Researcher: The target is protein slowmo from Mucorales, with this sequence: MVKFYQHAFDYDFQWQNVTLAYWLRYPNPFASHVLAVDVLDRHVDANGVLKTTRIVLKKGKAPKWFPKSFLKNSEAFIIEESEVDPKNKTMVTRTKNLNHVRIMQIVETQTFKQHETNPEWTVCKTEACIVSRFGWGMAGRIEGFGQSSFIANAAKARKGMQHILQMIREKQTNRAPLS

The starting minibinder is: MSEELRRRIEREVAEVIRELLSGEIGVDEAFAEVLIILYRALKRARSAEEREAVFRLFNELLRRARRAAASDPAVQRLVRLLIQYFSIVEERLR

This is the structural model for those sequences.
């Protein structure tokens, strides 16, 4: 059994600012469960594409109905691979959890592109696959919880992005010799 | 670092290696679980000397794992990943 998530969201900010906010989004008030972020590799390829690998440590929480004896710890490491192509104004990110995969794995892809009809806007398309191979008849329930949690966390992530984007907009508005 | 903390870290890392050898977990999960143990130990460290002691312990544990499972390709891959990423984490904490 597998659960999917697909969503398209419009940011009323230019692509360049959305990509910048993506890199600045930690810390923010909506991401208190992110405990650490490390850049493991970053380079520009021959085509001018910036490729970044980050590792993210998150504090998680299991649902009450899940037996705690199956959890060694609540923390999760997430690996994030991303490509930023400024020529084509496209950013693609791919994430997956590295641990707890016997319980559940979530694989997420996000694509950030300039909006088709409004160059001042950015479209973020998010796709995710939530799968559990956990036994004892619990796989579907775990996937359902994972999907519901992913939807809620995706909404929080969008709020975090908008928070950072609003800060960027305010700095740009106040750039004249205020300071 | 306390002797109790040292023994707990040794037990936890040994359990990760056992799970990897038995096939209960893959290399990616083993890697993440060892990093969780390291991160917790570093957060408890209160001085540069304590942080250095944590890294010395982990390097010793990696050497033991490499020797104990010299022919196991999953353990060898895990150790290579951990060595690479310990240098990144150690440099960041300077």
């Amino acid at each position: 059994m597998v659960k999917f998530y697909q969503h398209a969201f419009d940011y009323d900010f230019q692509w360049q600012n959305v990509t910048l906010a993506y890199w600045l989004r930690y810390p923010n008030p909506f991401a208190s469960h992110v405990l650490a972020v490390d850049v493991l590799d970053r380079h520009v390829d021959a085509n001018g594409v910036l490729k970044t690998t980050r590792i993210v440590l998150k504090k998680g929480k299991a649902p009450k109905w899940f037996p705690k004896s199956f959890l060694k710890n609540s923390e999760a490491f997430i690996i994030e691979e991303s490509e930023v192509d400024p020529k084509n104004k496209t950013m693609v990110t791919r994430t997956k959890n590295l641990n707890h995969v016997r319980i559940m794995q979530i694989v997420e892809t996000q694509t950030f592109k300039q909006h088709e009809t409004n160059p001042e806007w950015t479209v973020c398309k998010t796709e995710a696959c939530i799968v559990s191979r956990f036994g004892w008849g619990m796989a579907g329930r775990i996937e359902g919880f994972g999907q519901s949690s992913f939807i809620a966390n995706a909404a929080k992530a969008r709020k975090g992005m908008q928070h950072i984007l609003q800060m960027i907009r305010e700095k740009q508005t106040n750039r004249a010799p205020l300071s | 670092m306390s002797e109790e903390l040292r023994r707990r870290i040794e037990r936890e890392v040994a359990e990760v290696i056992r799970e990897l050898l038995s096939g209960e977990i893959g290399v990616d999960e083993a890697f993440a679980e060892v990093l969780i143990i390291l991160y917790r130990a570093l957060k408890r460290a209160r001085s540069a000397e304590e942080r250095e002691a944590v890294f010395r312990l982990f390097n010793e544990l990696l050497r033991r794992a490499r020797r104990a499972a010299a022919s196991d390709p999953a353990v060898q891959r895990l150790v290579r990943l951990l060595i690479q990423y310990f240098s990144i984490v150690e440099e960041r904490l300077r």

All structures and binding effects here are predicted by computation, and none is measured.

What does Arg40His, in the binder's second helix, do?

Modeller: Predicted binding is stronger, so this mutant becomes the reference, the design that carries forward. Arginine forms a salt bridge with target Glu75. Histidine makes a hydrogen bond instead, and binder Tyr39 now packs against the same glutamate. The shorter side chain may leave the tyrosine room to settle.

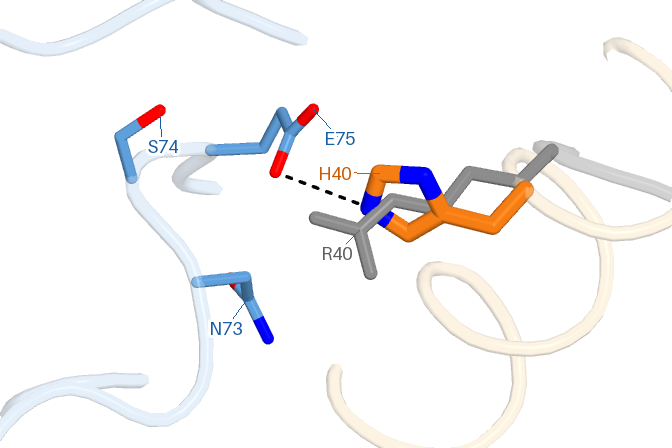
Arg40His near target Asn73, Ser74 and Glu75, with the old side chain gray, the new one orange and target residues blue. The close-ups each come from a single predicted structure, whose polar contacts are dashed; some don't hold up in repeat predictions, and the text doesn't count them.

Researcher: And Ile88Val, in the fourth helix?

Modeller: It comes out ahead in the prediction and joins the reference. Isoleucine touches target Asp38 and Leu40, while valine keeps only Asp38. Binder Gln84 takes up contact with Leu40, perhaps helped by the reduced bulk, although binder Phe31 loses target Ile55.

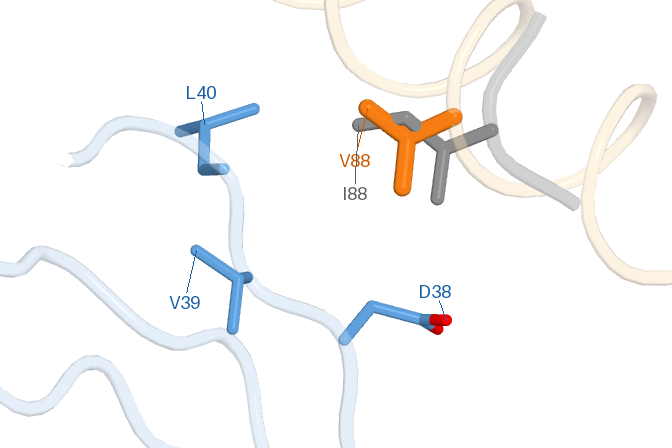
Ile88Val beside target Asp38, Val39 and Leu40.

Researcher: What about Tyr39Val, in the second helix?

Modeller: Predicted binding is much weaker. The tyrosine lies against target Leu57 and Glu75, whereas valine only grazes target Phe77. It is probably too short to cover that surface.

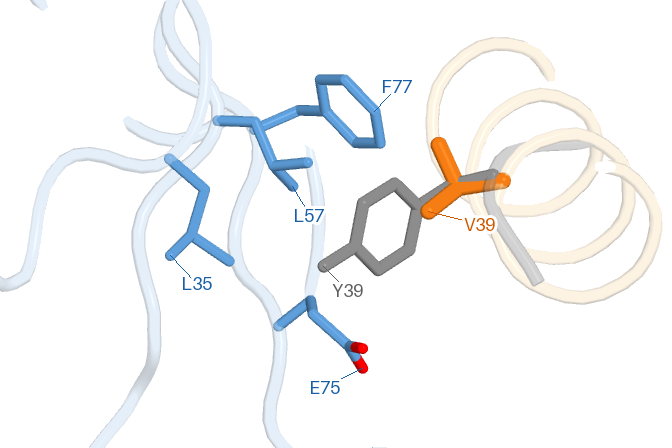
Tyr39Val with target Leu35, Leu57, Glu75 and Phe77.

Researcher: How does Tyr39Asn/Tyr85Ile fare?

Modeller: The predicted effect is strongly negative. In the reference, Tyr85 on the fourth helix hydrogen-bonds to target Asp38 and packs against it, Leu40 and Ile55. With both tyrosines replaced, the binder cannot be placed reliably, and the blame cannot be divided between the changes.

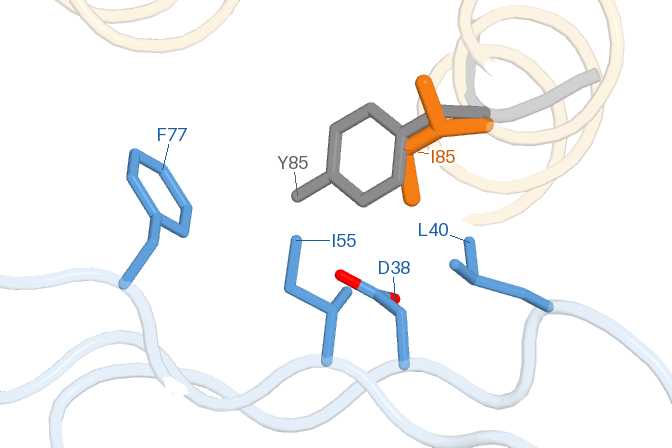
Tyr85Ile with target Asp38, Leu40, Ile55 and Phe77.

Researcher: And Tyr39Asp alone?

Modeller: It falls far behind in the prediction, with no dependable bound arrangement. Aspartate removes the ring and would put a negative charge near target Glu75, so lost packing and repulsion are both plausible causes.

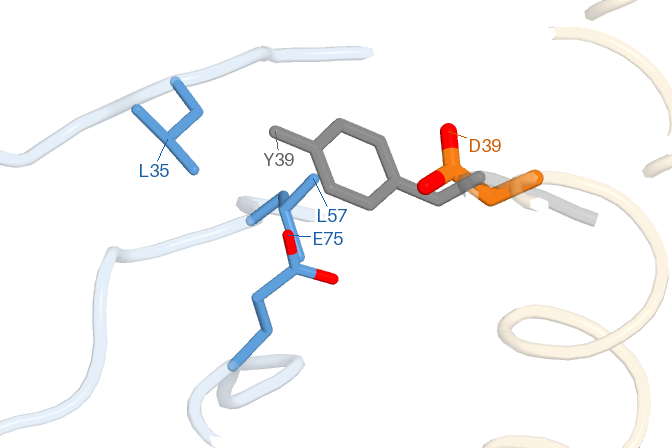
Tyr39Asp near target Leu35, Leu57 and Glu75.

Researcher: What happens with His40Tyr?

Modeller: It is predicted to impair binding. The new tyrosine keeps the hydrogen bond to target Glu75 and adds packing there, but binder Tyr39 loses its own contact with that residue. The neighbouring rings may compete for space, and His40 stays.

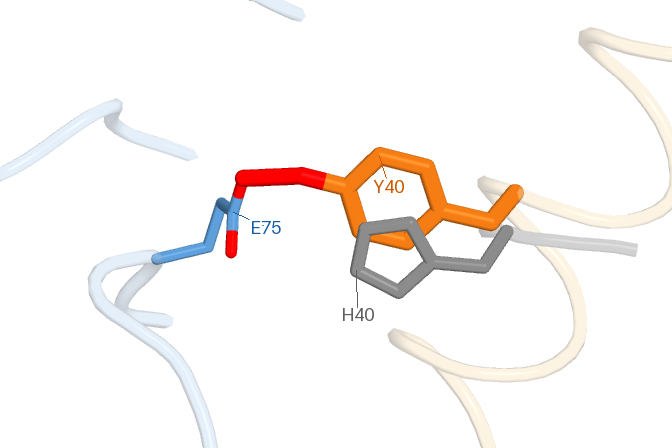
His40Tyr beside target Glu75.

Researcher: What about Phe31Arg/Tyr39Asp, both in the second helix?

Modeller: Predicted binding is far weaker, and the binder's placement becomes uncertain. Phe31 normally rests on target Leu98, a nonpolar partner unlikely to suit arginine. But Tyr39Asp is very damaging alone, so this says little about position 31.

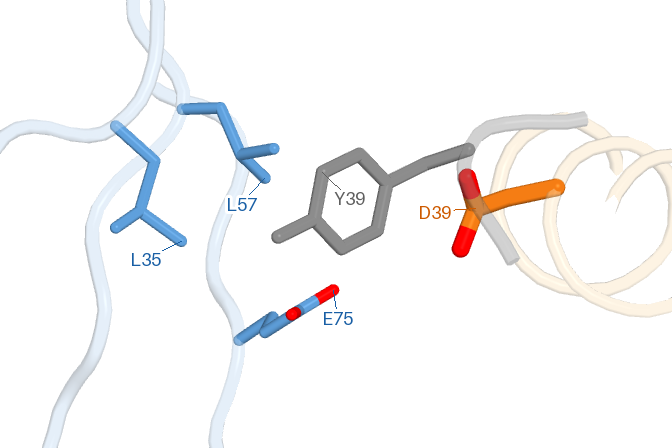
The Tyr39Asp change of the pair, with target Leu35, Leu57 and Glu75.

Researcher: What does Gln84Gly do in the fourth helix?

Modeller: It has a large negative predicted effect. Glutamine packs against target Leu40 and hydrogen-bonds to its backbone, while glycine makes no lasting contact. The second helix's contacts shift too: Glu33 gains a hydrogen bond to target Asn73, Ile36 trades Asn73 for target Glu75, and Tyr39 loses Glu75. Having no side chain here may loosen the helix and alter how the binder sits.

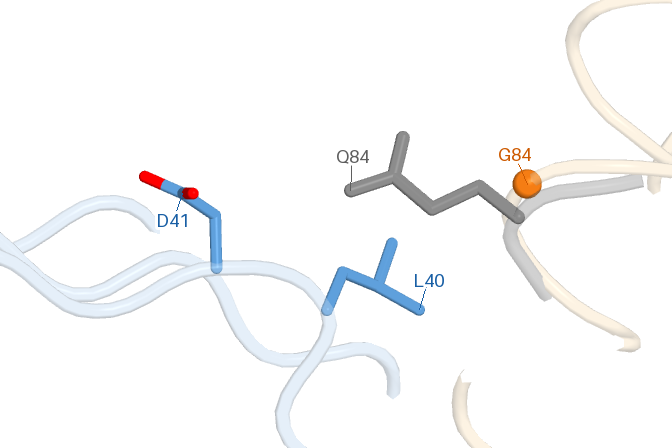
Gln84Gly near target Leu40 and Asp41.

Researcher: And Leu35Glu, in the binder's second helix?

Modeller: It is predicted to impair binding severely. Leucine contacts target Phe77, and with glutamate no convincing complex emerges. Burying a charge against that aromatic ring is probably costly.

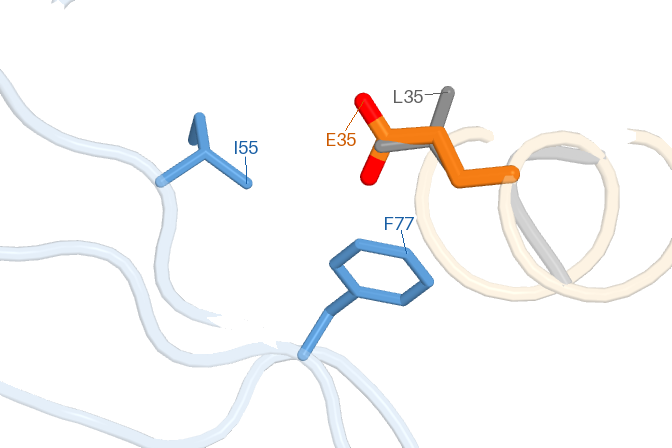
Leu35Glu, overlaid on the reference pose, with target Ile55 and Phe77.

Researcher: How does Gln84Thr compare?

Modeller: Predicted binding is essentially unchanged, and the reference stands. Threonine loses the backbone hydrogen bond and only brushes target Leu40. Elsewhere, binder Phe31 regains target Ile55, while Glu19 in the binder's first helix loses its salt bridge to target Lys72. Glutamine's hydrogen bond therefore seems dispensable.

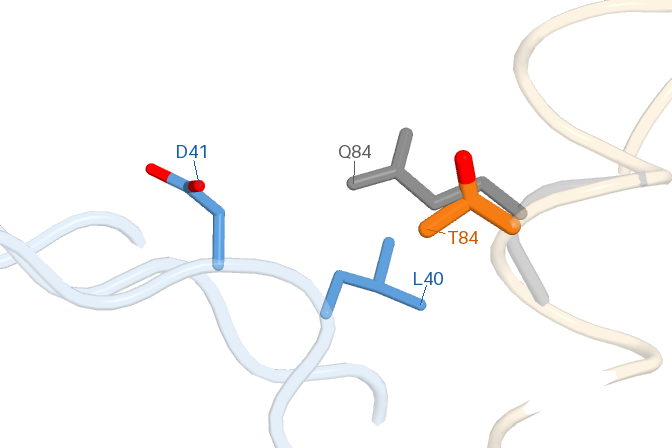
Gln84Thr near target Leu40 and Asp41.

Researcher: What about Asp28Tyr, in the second helix?

Modeller: It comes out far behind in the prediction. Aspartate forms a salt bridge with target Lys96 and touches Leu98. Tyrosine keeps Leu98 and adds target Ile79, and binder Phe31 picks up target Ile55. The extra packing apparently cannot replace the charge pair.

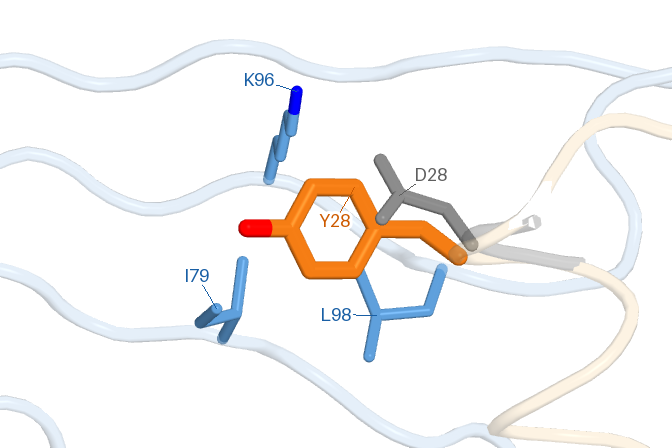
Asp28Tyr with target Ile79, Lys96 and Leu98.

Researcher: And Glu29Asp/Glu33Asn, along the same helix?

Modeller: Predicted binding is much weaker. Both glutamates merely skim the target, as does the new Asn33, while Asp29 gains a backbone-to-backbone hydrogen bond with target Leu98 and packing against Asn99. Binder Ile36 replaces Tyr39 against target Glu75. These contacts do not clearly explain so large a loss.

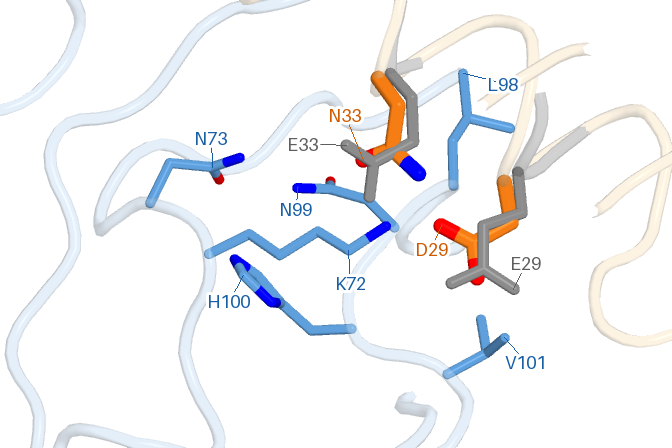
Glu29Asp/Glu33Asn with target Lys72, Asn73, Leu98 and Asn99.

Researcher: How does Tyr39Arg/Gln84Ile do?

Modeller: The predicted effect is negative. Arginine preserves packing with target Leu57 and Glu75 and adds a salt bridge to the latter, but binder His40 loses its hydrogen bond there. Isoleucine hardly reaches target Leu40, and binder Glu19 parts from target Lys72. Either change could be responsible.

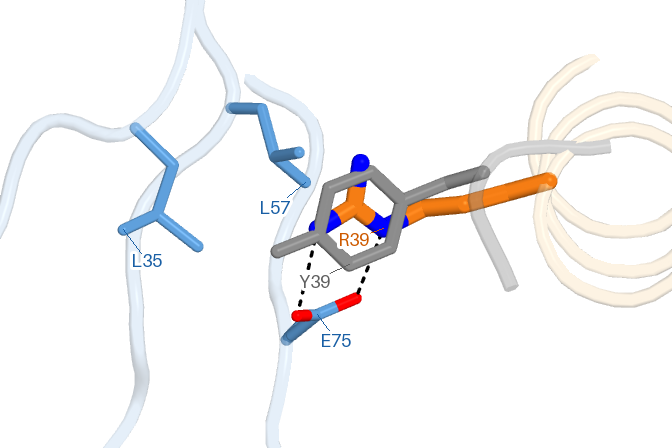
Tyr39Arg with target Leu35, Leu57 and Glu75.

Researcher: What about Val88Tyr?

Modeller: It is predicted to impair binding greatly. Valine sits against target Asp38, whereas tyrosine contacts target Val39 instead. Together with valine's advantage over isoleucine, this suggests that the spot suits a compact side chain.

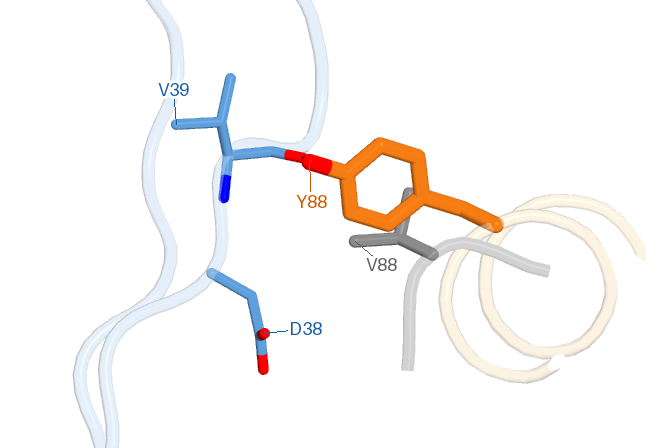
Val88Tyr beside target Asp38 and Val39.

Researcher: And Ala32Tyr/Ile36His, in the second helix?

Modeller: This mutant lands far behind in the prediction, without a trustworthy position on the target. Ala32 nestles among target Phe77, Leu98 and Asn99, and Ile36 meets target Asn73 and Phe77. Tyrosine may overfill alanine's space, and polar histidine may suit Phe77 poorly, but neither change is isolated.

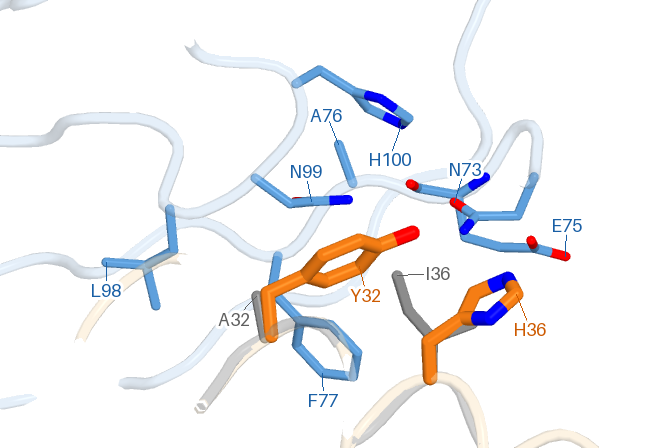
Ala32Tyr/Ile36His, overlaid on the reference pose, near target Asn73, Phe77, Leu98 and Asn99.

Researcher: What does Leu38Asn/Gln84Lys do?

Modeller: The predicted effect is positive, and both changes enter the reference. Binder position 38, in the second helix, has no persistent target contact before or after. Lys84 gives up the backbone hydrogen bond, keeps packing against target Leu40 and forms a salt bridge with target Asp41. That charge pair is a plausible cause, though the changes come together. Binder Phe31 also gains target Ile55, while binder Glu19 and Tyr85 lose target Lys72 and Asp38, respectively.

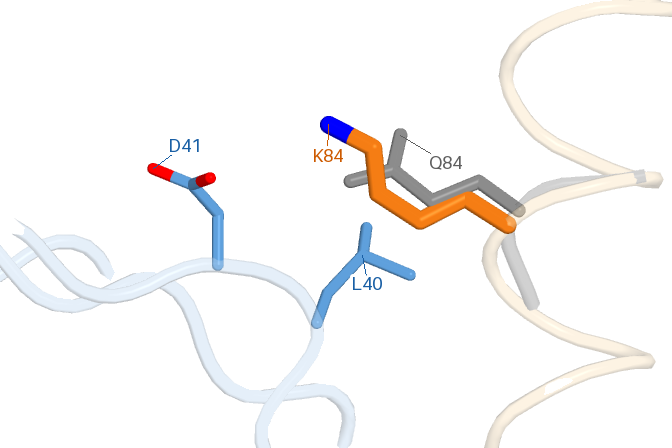
Gln84Lys with target Leu40 and Asp41.

Researcher: And Leu35Gly/Ile36Val?

Modeller: It is predicted to improve binding, so both are kept. Gly35 scarcely touches target Phe77, and Val36 holds target Asn73 and Phe77 but drops Asn99. Meanwhile, binder Glu19 and Glu33 gain salt bridges to target Lys72, and binder Tyr39 reaches the target's Leu35. Less bulk may let the helix seat better, though neither change can take the credit alone.

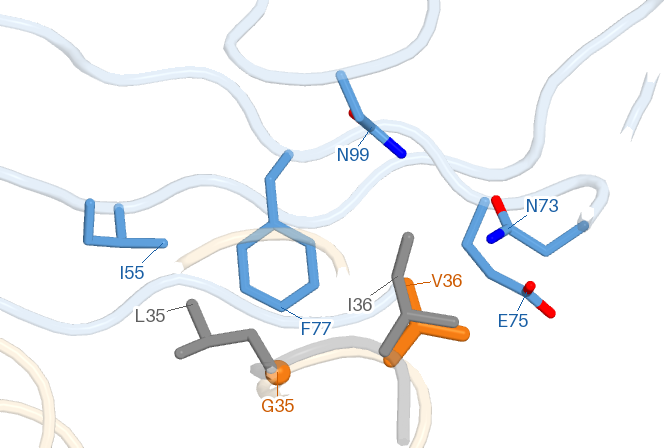
Leu35Gly/Ile36Val with target Ile55, Asn73, Glu75, Phe77 and Asn99.

Researcher: Which design is best overall?

Modeller: The one carrying Leu35Gly/Ile36Val/Leu38Asn/Arg40His/Gln84Lys/Ile88Val. Its predicted binding is far stronger than the starting design's, and its interface is modelled with confidence. Its sequence is: MSEELRRRIEREVAEVIRELLSGEIGVDEAFAEVGVINYHALKRARSAEEREAVFRLFNELLRRARRAAASDPAVQRLVRLLIKYFSVVEERLR

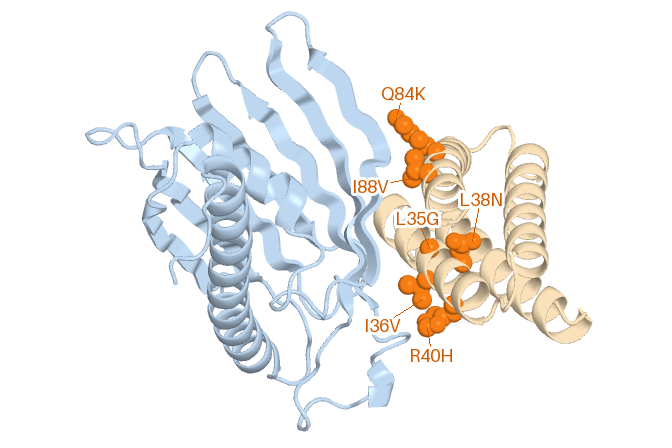
The whole final complex, with the target pale blue, the binder pale orange and side chains that differ from the start as orange spheres.

Researcher: So what does this target want from a binder?

Modeller: The predictions favor close packing surrounded by matched charges, mostly from the second and fourth helices. Binder Phe31, Ala32, Val36 and Tyr85 cover target Ile55, Phe77 and Leu98, with small residues at binder positions 32, 35 and 36. Position 39 does best as tyrosine, spanning target Leu35, Leu57 and Glu75, with binder His40 hydrogen-bonding alongside. Position 88 does best as a compact valine.

Around that core, the binder's acidic residues meet basic ones on the target: Asp28 with Lys96, Glu19 and Glu33 with Lys72, and Glu29 with Arg102. Binder Lys84 and Arg92 pair with target Asp41 and Asp38.

On the binder, the predictions disfavor short replacements for Tyr39, tyrosine at 28, 40 or 88, glycine at 84, and a negative charge at 35 or 39.